# A nanobody against a bacterial corrinoid adenosyltransferase

Target, corrinoid adenosyltransferase: MAKIYTKTGDRGDTRLFDGTKVRKHDDRVEAYGDVDELNSFIGAAASFLKDTELPSMLAEIQKDLFSVGAQLADPGFKNQSGAKFQIRKERIEALENAIDRFETELPALRQFILAGGGNAGALLHVARTVCRRAERRVVSLSEKVEVNPNVIEYLNRLSDFLFVIARVVNHREGKQEILW

Starting nanobody (numbered sequentially, not by an antibody scheme): EVQLQASGGGFVQPGGSLRLSCAASGYTYSISAMGWFRQAPGKEREFVSAIRTYGSGTTYYADSVKGRFTISRDNSKNTVYLQMNSLRAEDTATYYCAPNSDLATPFLVEAVDYWGQGTQVTVSS

Co-folded model of the target and the binder:
């Protein structure tokens, strides 16, 4: 009953055609909101960085997240060639290559570390955990509606990237990681 | 959801070799790495080795096995291998494989949510 019901002017909450989308529309809003929050924390972390490379990479990631958010917010999105807001596999490969490169600056990790450090490093750790929450929300959405699997893979790699650069930033700033 | 199956254990003499396999099925694009752990009778489960599932495939080794064990992967089969050479009696244990979906949770026993069946390795004369 509830999944069929919708009021006039109510965008798909309970109508039959919108009833099967009531939970989906809410899930899209939550997924978009988590991606938007992630994007904001990346911007906050970037504001504490003084070099040129990492802020530039983070800005490109913010553009990717705008595209991801636009896809998630569009209930009519279809995965098609040339779609304006697609996240391409090459962007995932860029994160993987960056992880490999930046890890060469770091000692091997053998224990849990406390998420923290300097301002940028701590905020990158926050962005990392928000990224993981966003990924979980998109996975949940994908069980109900079509989502480009590149979005899920991108968010997963991005959380790994944010972890690595949080460590790199702290390492470059001379912040000792606290082992747990 | 990822399912992992470890295999390849057996009985071997000191100085011998074994190769373990860990086959993954289900979603693998949300896995950052796959790790090997072991538990000897009466001891705590401990980390042995891990490999990243993407990129250059960064590898990790516990000090006790470095130089003797080699981890590798075959992404076409979603399978990770542990080549164990120069085996010693202290390598006798049940060996487990487990996925890691988050680089921030290093390959510690405490980070593993689910343990599958292990494979027994016995090194004895």
């Amino acid at each position: 009953m509830a999944k069929i019901y919708t009021k006039t002017g109510d965008r798909g909450d309970t109508r039959l055609f919108d009833g099967t989308k009531v939970r989906k529309h809410d899930d899209r809003v939550e997924a978009y909101g988590d991606v938007d929050e992630l994007n904001s924390f990346i911007g906050a972390a970037a504001s504490f960085l003084k070099d040129t490379e990492l802020p530039s990479m983070l800005a490109e990631i913010q553009k990717d997240l705008f595209s991801v958010g636009a896809q998630l917010a569009d209930p009519g999105f279809k995965n098609q060639s040339g779609a304006k807001f697609q996240i391409r596999k090459e962007r995932i490969e860029a994160l993987e290559n960056a992880i490999d490169r930046f890890e060469t600056e770091l000692p091997a990790l053998r224990q849990f570390i406390l998420a923290g450090g300097g301002n940028a490093g701590a905020l990158l750790h926050v962005a990392r955990t928000v990224c993981r929450r966003a990924e979980r929300r998109v996975v949940s959405l994908s069980e109900k509606v079509e989502v480009n699997p590149n979005v899920i893979e991108y968010l997963n790699r991005l959380s790994d990237f944010l972890f690595v650069i949080a460590r790199v930033v702290n390492h470059r700033e001379g912040k000792q990681e606290i082992l747990w | 959801e990822v399912q992992l199956q470890a295999s390849g254990g057996g009985f071997v003499q000191p100085g011998g070799s074994l190769r373990l396999s860990c086959a993954a099925s289900g979603y693998t694009y949300s896995i950052s790495a796959m790790g090997w752990f072991r538990q000897a009778p009466g001891k705590e489960r401990e980390f042995v080795s891990a490999i990243r599932t993407y990129g250059s495939g960064t590898t990790y080794y516990a000090d006790s096995v470095k130089g003797r064990f080699t981890i590798s992967r075959d992404n076409s089969k979603n399978t990770v291998y542990l080549q164990m050479n120069s085996l010693r009696a202290e390598d006798t244990a049940t060996y487990y494989c487990a996925p890691n979906s988050d680089l921030a949770t290093p390959f510690l026993v405490e980070a593993v949510d689910y343990w599958g069946q292990g494979t027994q390795v016995t090194v004895s004369s």

All structures and binding effects described here come from computation, and none has been measured.

## The CDR3 loop

The E110S mutant looks, in prediction, like neither a better nor a worse binder than the parent sequence. Neither glutamate nor serine at this CDR3 position holds a steady contact with the target, which may be why the charge is dispensable. Elsewhere, binder Ser32 gains a hydrogen bond to target Asn156. The substitution is not kept.

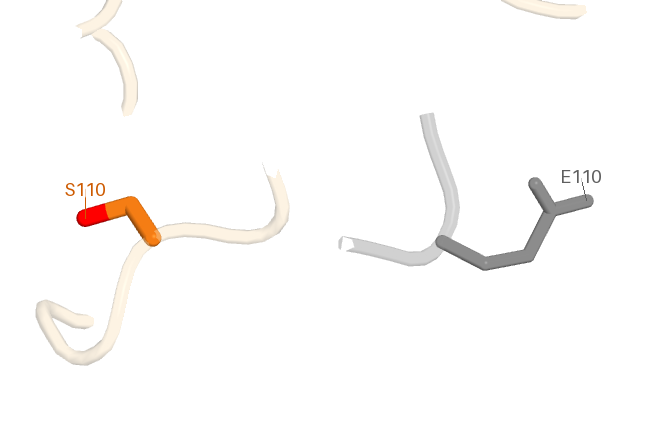
E110S, with the old binder laid onto the new pose, the old side chain gray and the new one orange; target residues, blue in the close-ups, are too distant to be drawn here. These views use one predicted model apiece and draw its polar contacts as dashes; only those that persist from model to model count as bonds in the text.

The P106D mutant is predicted to bind worse than the parent sequence. Binder Pro106 rests against Leu109, Gln111 and Phe112 in a target loop, whereas aspartate finds no lasting partner. A carboxylate is costly to strip of water and plausibly suits this partly hydrophobic surface poorly. Proline stays.

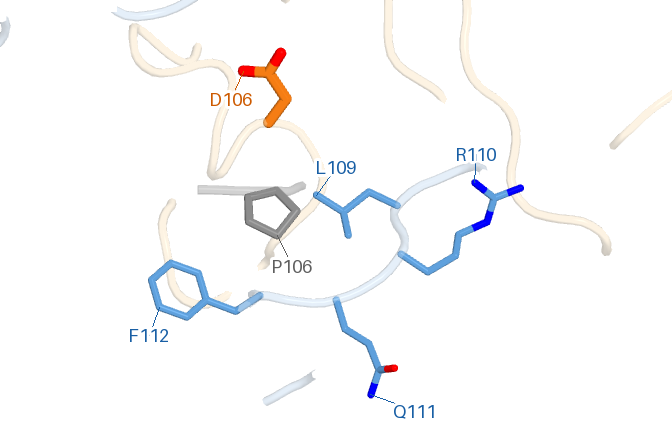
P106D beside target Leu109, Arg110, Gln111 and Phe112.

If the binder takes on L108F, its engagement with the target will likely be preserved. Leucine and phenylalanine at this CDR3 position both lie against target Phe112. The aromatic ring seems to offer nothing beyond the nonpolar contact that leucine already supplies, and leucine is retained.

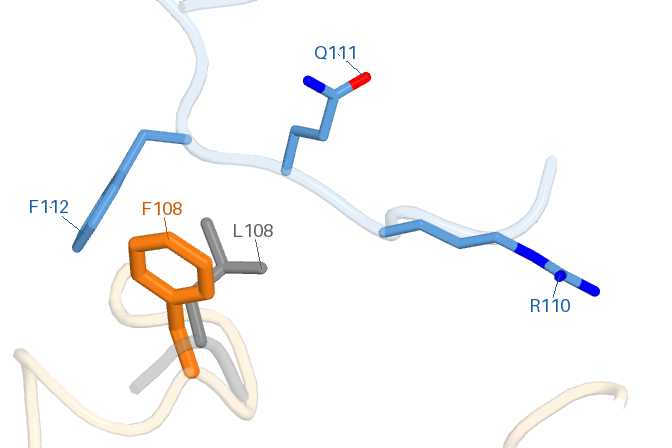
L108F near target Arg110, Gln111 and Phe112.

## CDR1 and CDR2 against the target helices

In the Y54F+A111G mutant, the modelled association with the target is weaker than in the parent sequence. In CDR2, Phe54 keeps the tyrosine's packing against target Glu96, Ile99 and Arg157 but, lacking a hydroxyl, loses the hydrogen bond to target Asp160. In CDR3, Gly111 gives up alanine's faint contact with target Phe112, while binder Tyr29 picks up packing on target Pro149. The missing hydrogen bond is a plausible cause, although added flexibility from glycine could also contribute. Neither substitution is kept.

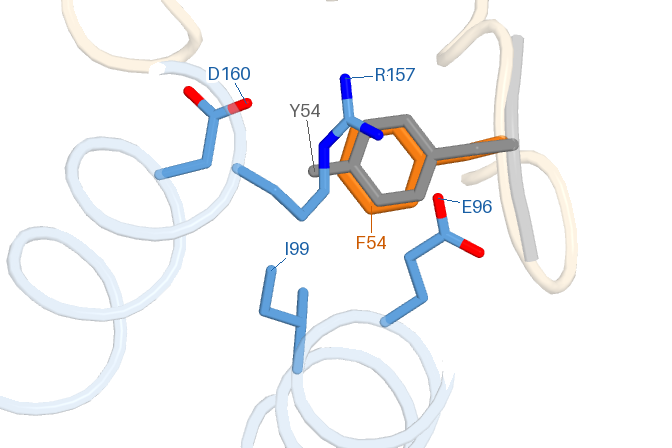
Y54F among target Glu96, Ile99, Arg157 and Asp160.

With Y29G+S101R, the predicted interaction with the target benefits. Glycine in CDR1 surrenders the tyrosine's packing on target Ile152 and Glu153 but keeps the backbone hydrogen bond to target Arg157. In CDR3, Ser101 makes a backbone hydrogen bond to target Arg132, whereas Arg101 only grazes that residue and target Asn156. Binder Tyr27 gains a hydrogen bond to the backbone of target Pro149.

These contacts do not readily explain the gain. Glycine may let CDR1 settle more comfortably, but neither substitution can be credited alone. This mutant becomes the parent sequence.

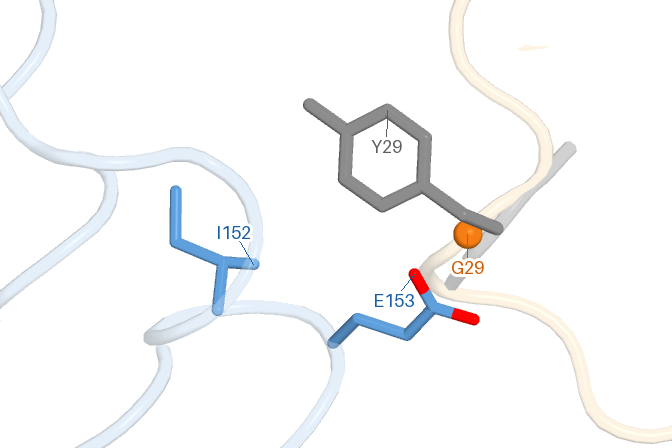
Y29G beside target Ile152 and Glu153.

The I31D+G55R mutant looks like a far worse binder than the new parent sequence in the model. In CDR1, Ile31 brushes target Asn156 and Arg157, and aspartate brushes only Asn156. In CDR2, Gly55 lies lightly against target Glu96 and Asp100, while arginine packs on Glu96 and hydrogen-bonds to target Asn97.

Against these gains, binder Ser56 loses its backbone hydrogen bond to target Asp100, and binder Tyr27 loses its bond to target Pro149. Replacing glycine may distort the CDR2 turn, or the new aspartate may unsettle CDR1. Both substitutions are dropped.

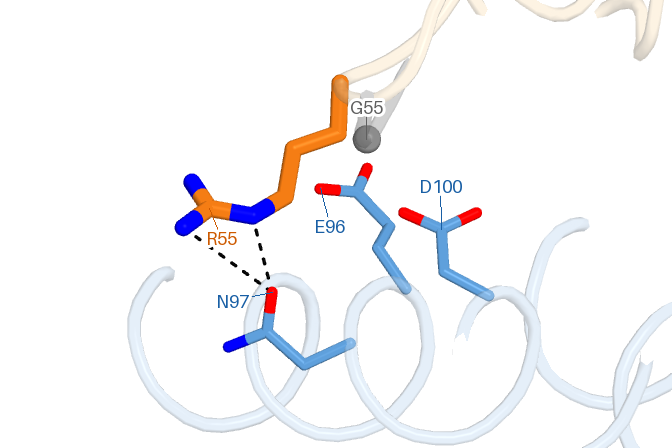
G55R with target Glu96, Asn97 and Asp100.

The Y54K mutant is predicted to bind far worse than the parent sequence. Lysine loses the tyrosine's packing on target Glu96 and Ile99 and its hydrogen bond to target Asp160. It still touches target Arg157, but now brings positive charges together. Binder Ala111 gains packing on target Phe112, yet CDR1 loses hydrogen bonds from Tyr27, Gly29 and Ser30 to target Pro149, Arg157 and Asn156, respectively. Together with the phenylalanine mutant, this suggests a site suited to an uncharged ring bearing a hydrogen-bond donor. Tyrosine stays.

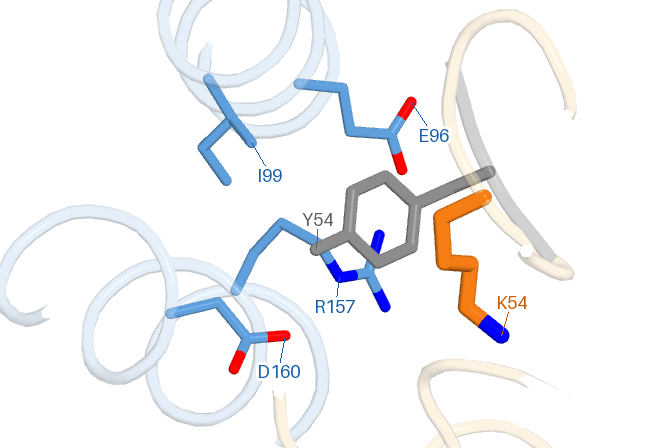
Y54K among target Glu96, Ile99, Arg157 and Asp160.

If the binder takes on G29D, its engagement with the target will likely be impaired. The backbone hydrogen bond to target Arg157 survives, but the new carboxylate presses against target Glu153, and binder Tyr27 again loses its bond to target Pro149. Repulsion between the acids is a reasonable explanation, perhaps with the loss of glycine's backbone freedom. Glycine is retained.

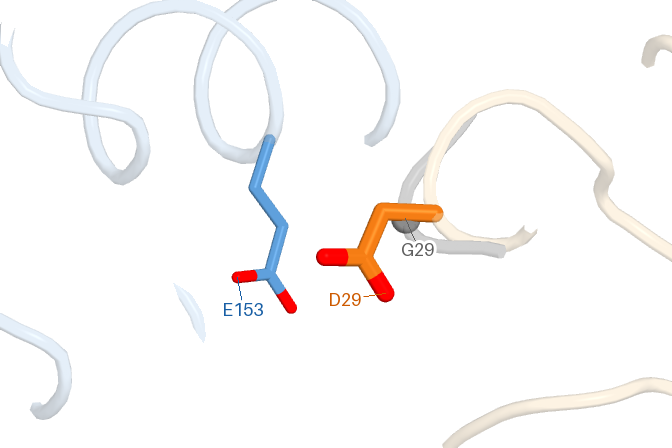
G29D next to target Glu153.

In the T58I mutant, the computed association is about as strong as in the parent sequence. Threonine and isoleucine at this CDR2 position both make only glancing contact with target Asp100 and Glu103. The salt bridge from framework Asp63 of the binder to target Arg110 disappears without evident cost, suggesting that it contributes little. The substitution is not kept.

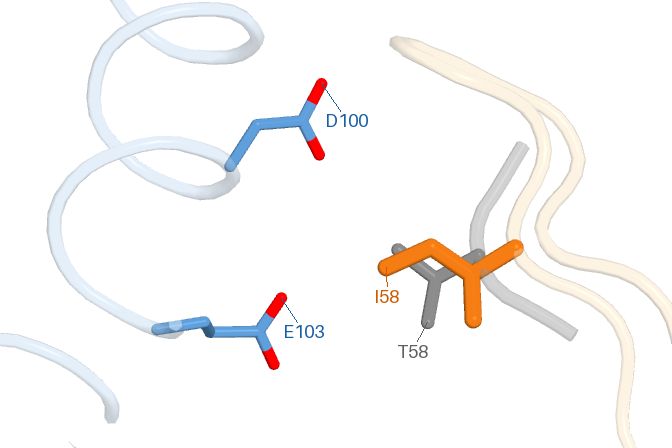
T58I near target Asp100 and Glu103.

## Around the target loop at Phe112

With T58I+L108T, the predicted interaction is essentially unaffected. Binder Ile58 again skims target Asp100 and Glu103, and the bridge from binder Asp63 to target Arg110 is again absent. In CDR3, Thr108 gives up leucine's packing on target Phe112 and just reaches Arg110, while binder Ala111 comes to rest on Phe112. Since T58I alone is neutral, position 108 appears tolerant, perhaps because a neighbor can cover the target's ring. The parent sequence is unchanged.

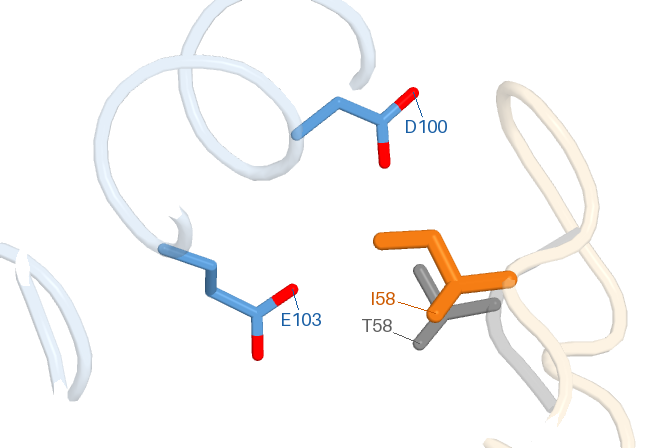
T58I, in the double mutant, near target Asp100 and Glu103.

The T105Y mutant looks, in prediction, like a worse binder than the parent sequence. Like threonine, tyrosine at this CDR3 position packs on target Phe112, but adjacent binder Pro106 loses its hold on target Gln111 and Phe112. Binder Tyr54 gains packing on target Asp160, and binder Tyr27 loses its bond to target Pro149. The bulky ring may push the loop out of place. Threonine stays.

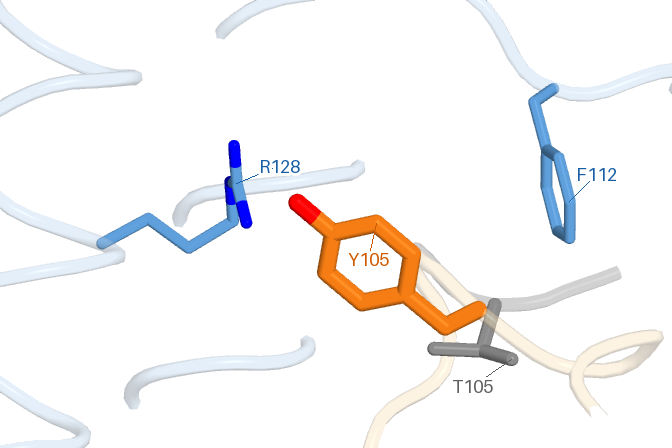
T105Y with target Phe112 and Arg128.

The P106V mutant is predicted to bind far better than the parent sequence. Binder Pro106 packs on target Gln111 and Phe112, yet valine has no steady contact. Binder Thr105 also leaves Phe112, and binder Tyr27 loses its bond to target Pro149. The gains lie elsewhere: binder Ser30 packs on target Asn156, binder Ser32 hydrogen-bonds to it, and binder Tyr54 packs on target Asp160.

Releasing proline's backbone constraint may let the binder sit better against the helices. That cannot be the whole explanation, because aspartate also removes the proline and its contacts, and fares worse in the starting sequence. Valine's nonpolar, branched side chain may favor a more suitable loop shape. This mutant becomes the parent sequence.

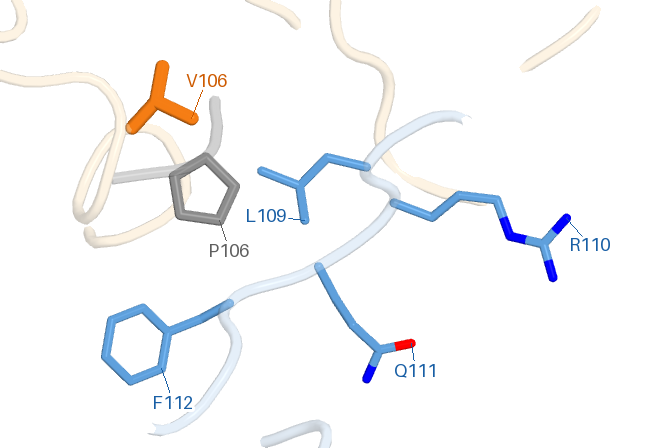
P106V beside target Leu109, Arg110, Gln111 and Phe112.

## The surface around target Asp160

If the binder takes on S32K, its engagement with the target will likely be severely impaired. In CDR1, Ser32 hydrogen-bonds to target Asn156 and Asp160. Lysine packs on both, forms a salt bridge with Asp160, and hydrogen-bonds to target Ser159 and the backbone of Asn156, but it also approaches the positive charge of target Arg132.

Meanwhile, binder Arg101 and Leu103 lose their backbone hydrogen bonds to Asn156 and Asp160, respectively, and binder Ser30 no longer packs on Asn156. The long side chain seems to win its contacts by displacing those of its neighbors. Serine is retained.

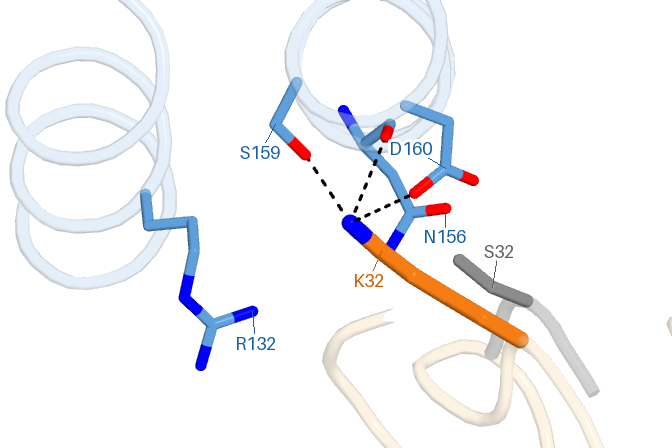
S32K among target Arg132, Asn156, Ser159 and Asp160.

In the L103H mutant, the modelled association is far weaker than in the parent sequence. In CDR3, Leu103 packs on target Asp160 and Phe163 and makes a backbone hydrogen bond to Asp160. Histidine keeps only the Phe163 contact, and binder Ser32 loses its bond to target Asn156. The flat, polar ring probably fits less well than leucine and shifts the backbone with it. The substitution is dropped.

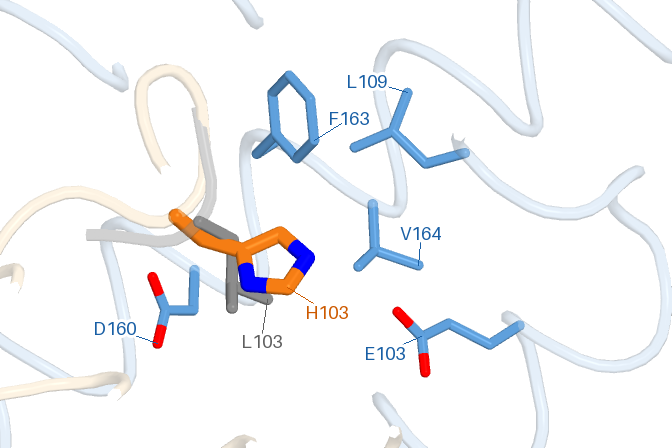
L103H with target Glu103, Leu109, Asp160, Phe163 and Val164.

With S30N+L103R, the predicted interaction suffers. In CDR1, Asn30 keeps serine's packing on target Asn156 and adds a backbone hydrogen bond to it. Binder Arg103 still packs on target Asp160 and Phe163 and gains a salt bridge to target Glu103, while binder Asp102 gains one to target Arg128.

As with histidine, however, the backbone bond from position 103 to Asp160 is lost, along with the bond from binder Ser32 to Asn156. The salt bridges apparently fail to compensate, although S30N may share responsibility. Neither substitution is kept.

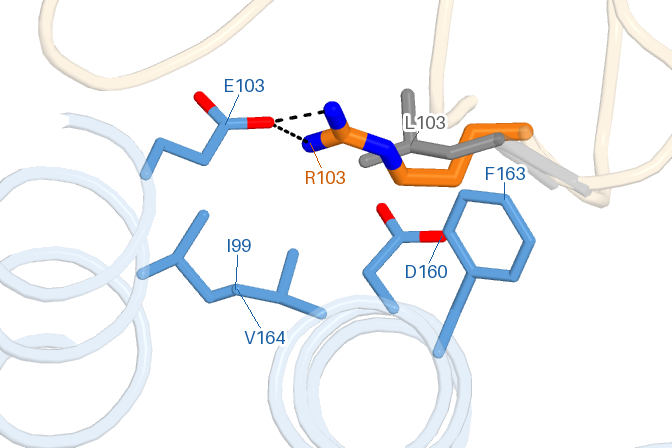
L103R with target Ile99, Glu103, Asp160, Phe163 and Val164.

## What the target favors

The best design carries Y29G+S101R+P106V and is predicted to bind far better than the starting nanobody, with a confidently modelled interface.

Its sequence: EVQLQASGGGFVQPGGSLRLSCAASGYTGSISAMGWFRQAPGKEREFVSAIRTYGSGTTYYADSVKGRFTISRDNSKNTVYLQMNSLRAEDTATYYCAPNRDLATVFLVEAVDYWGQGTQVTVSS

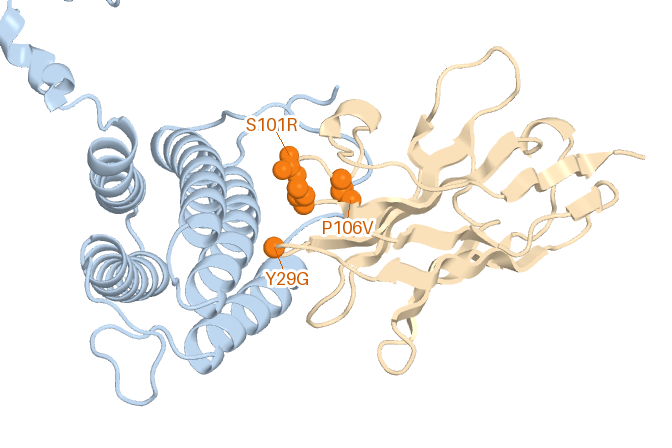
The final complex, with the target pale blue, the binder pale orange and the side chains that differ from the start shown as orange spheres.

The predictions favor an interface centered on target Asp160, which receives hydrogen bonds from binder Ser32, Tyr54 and the backbone of Leu103. These positions appear to need, respectively, a small polar side chain, an aromatic ring with a hydroxyl, and an aliphatic side chain that packs on target Phe163. Nearby, target Asn156 engages binder Ser30, Ser32 and the backbone of Arg101.

Other contacts persist from the start, although they are not tested by substitution. Binder Arg52 pairs with target Asp100 and Glu103, binder Ser56 hydrogen-bonds to Asp100, binder Asp102 pairs with target Arg132, and binder Ala104 packs on target Arg128 and Phe163. In the final model, binder Phe107 and Leu108 cover the target loop from Leu109 to Phe112, with Leu108 also reaching target Trp180.

The predictions also favor valine at binder position 106, despite its lack of steady contact, and Gly29 together with Arg101. Positions 58, 108 and 110 tolerate the substitutions tried. The models argue against aspartate at 29 or 106, lysine at 32 or 54, histidine at 103, a bulky ring at 105, and Asp31 combined with Arg55. Above all, they disfavor new salt bridges that come at the expense of the hydrogen bonds around target Asn156 and Asp160.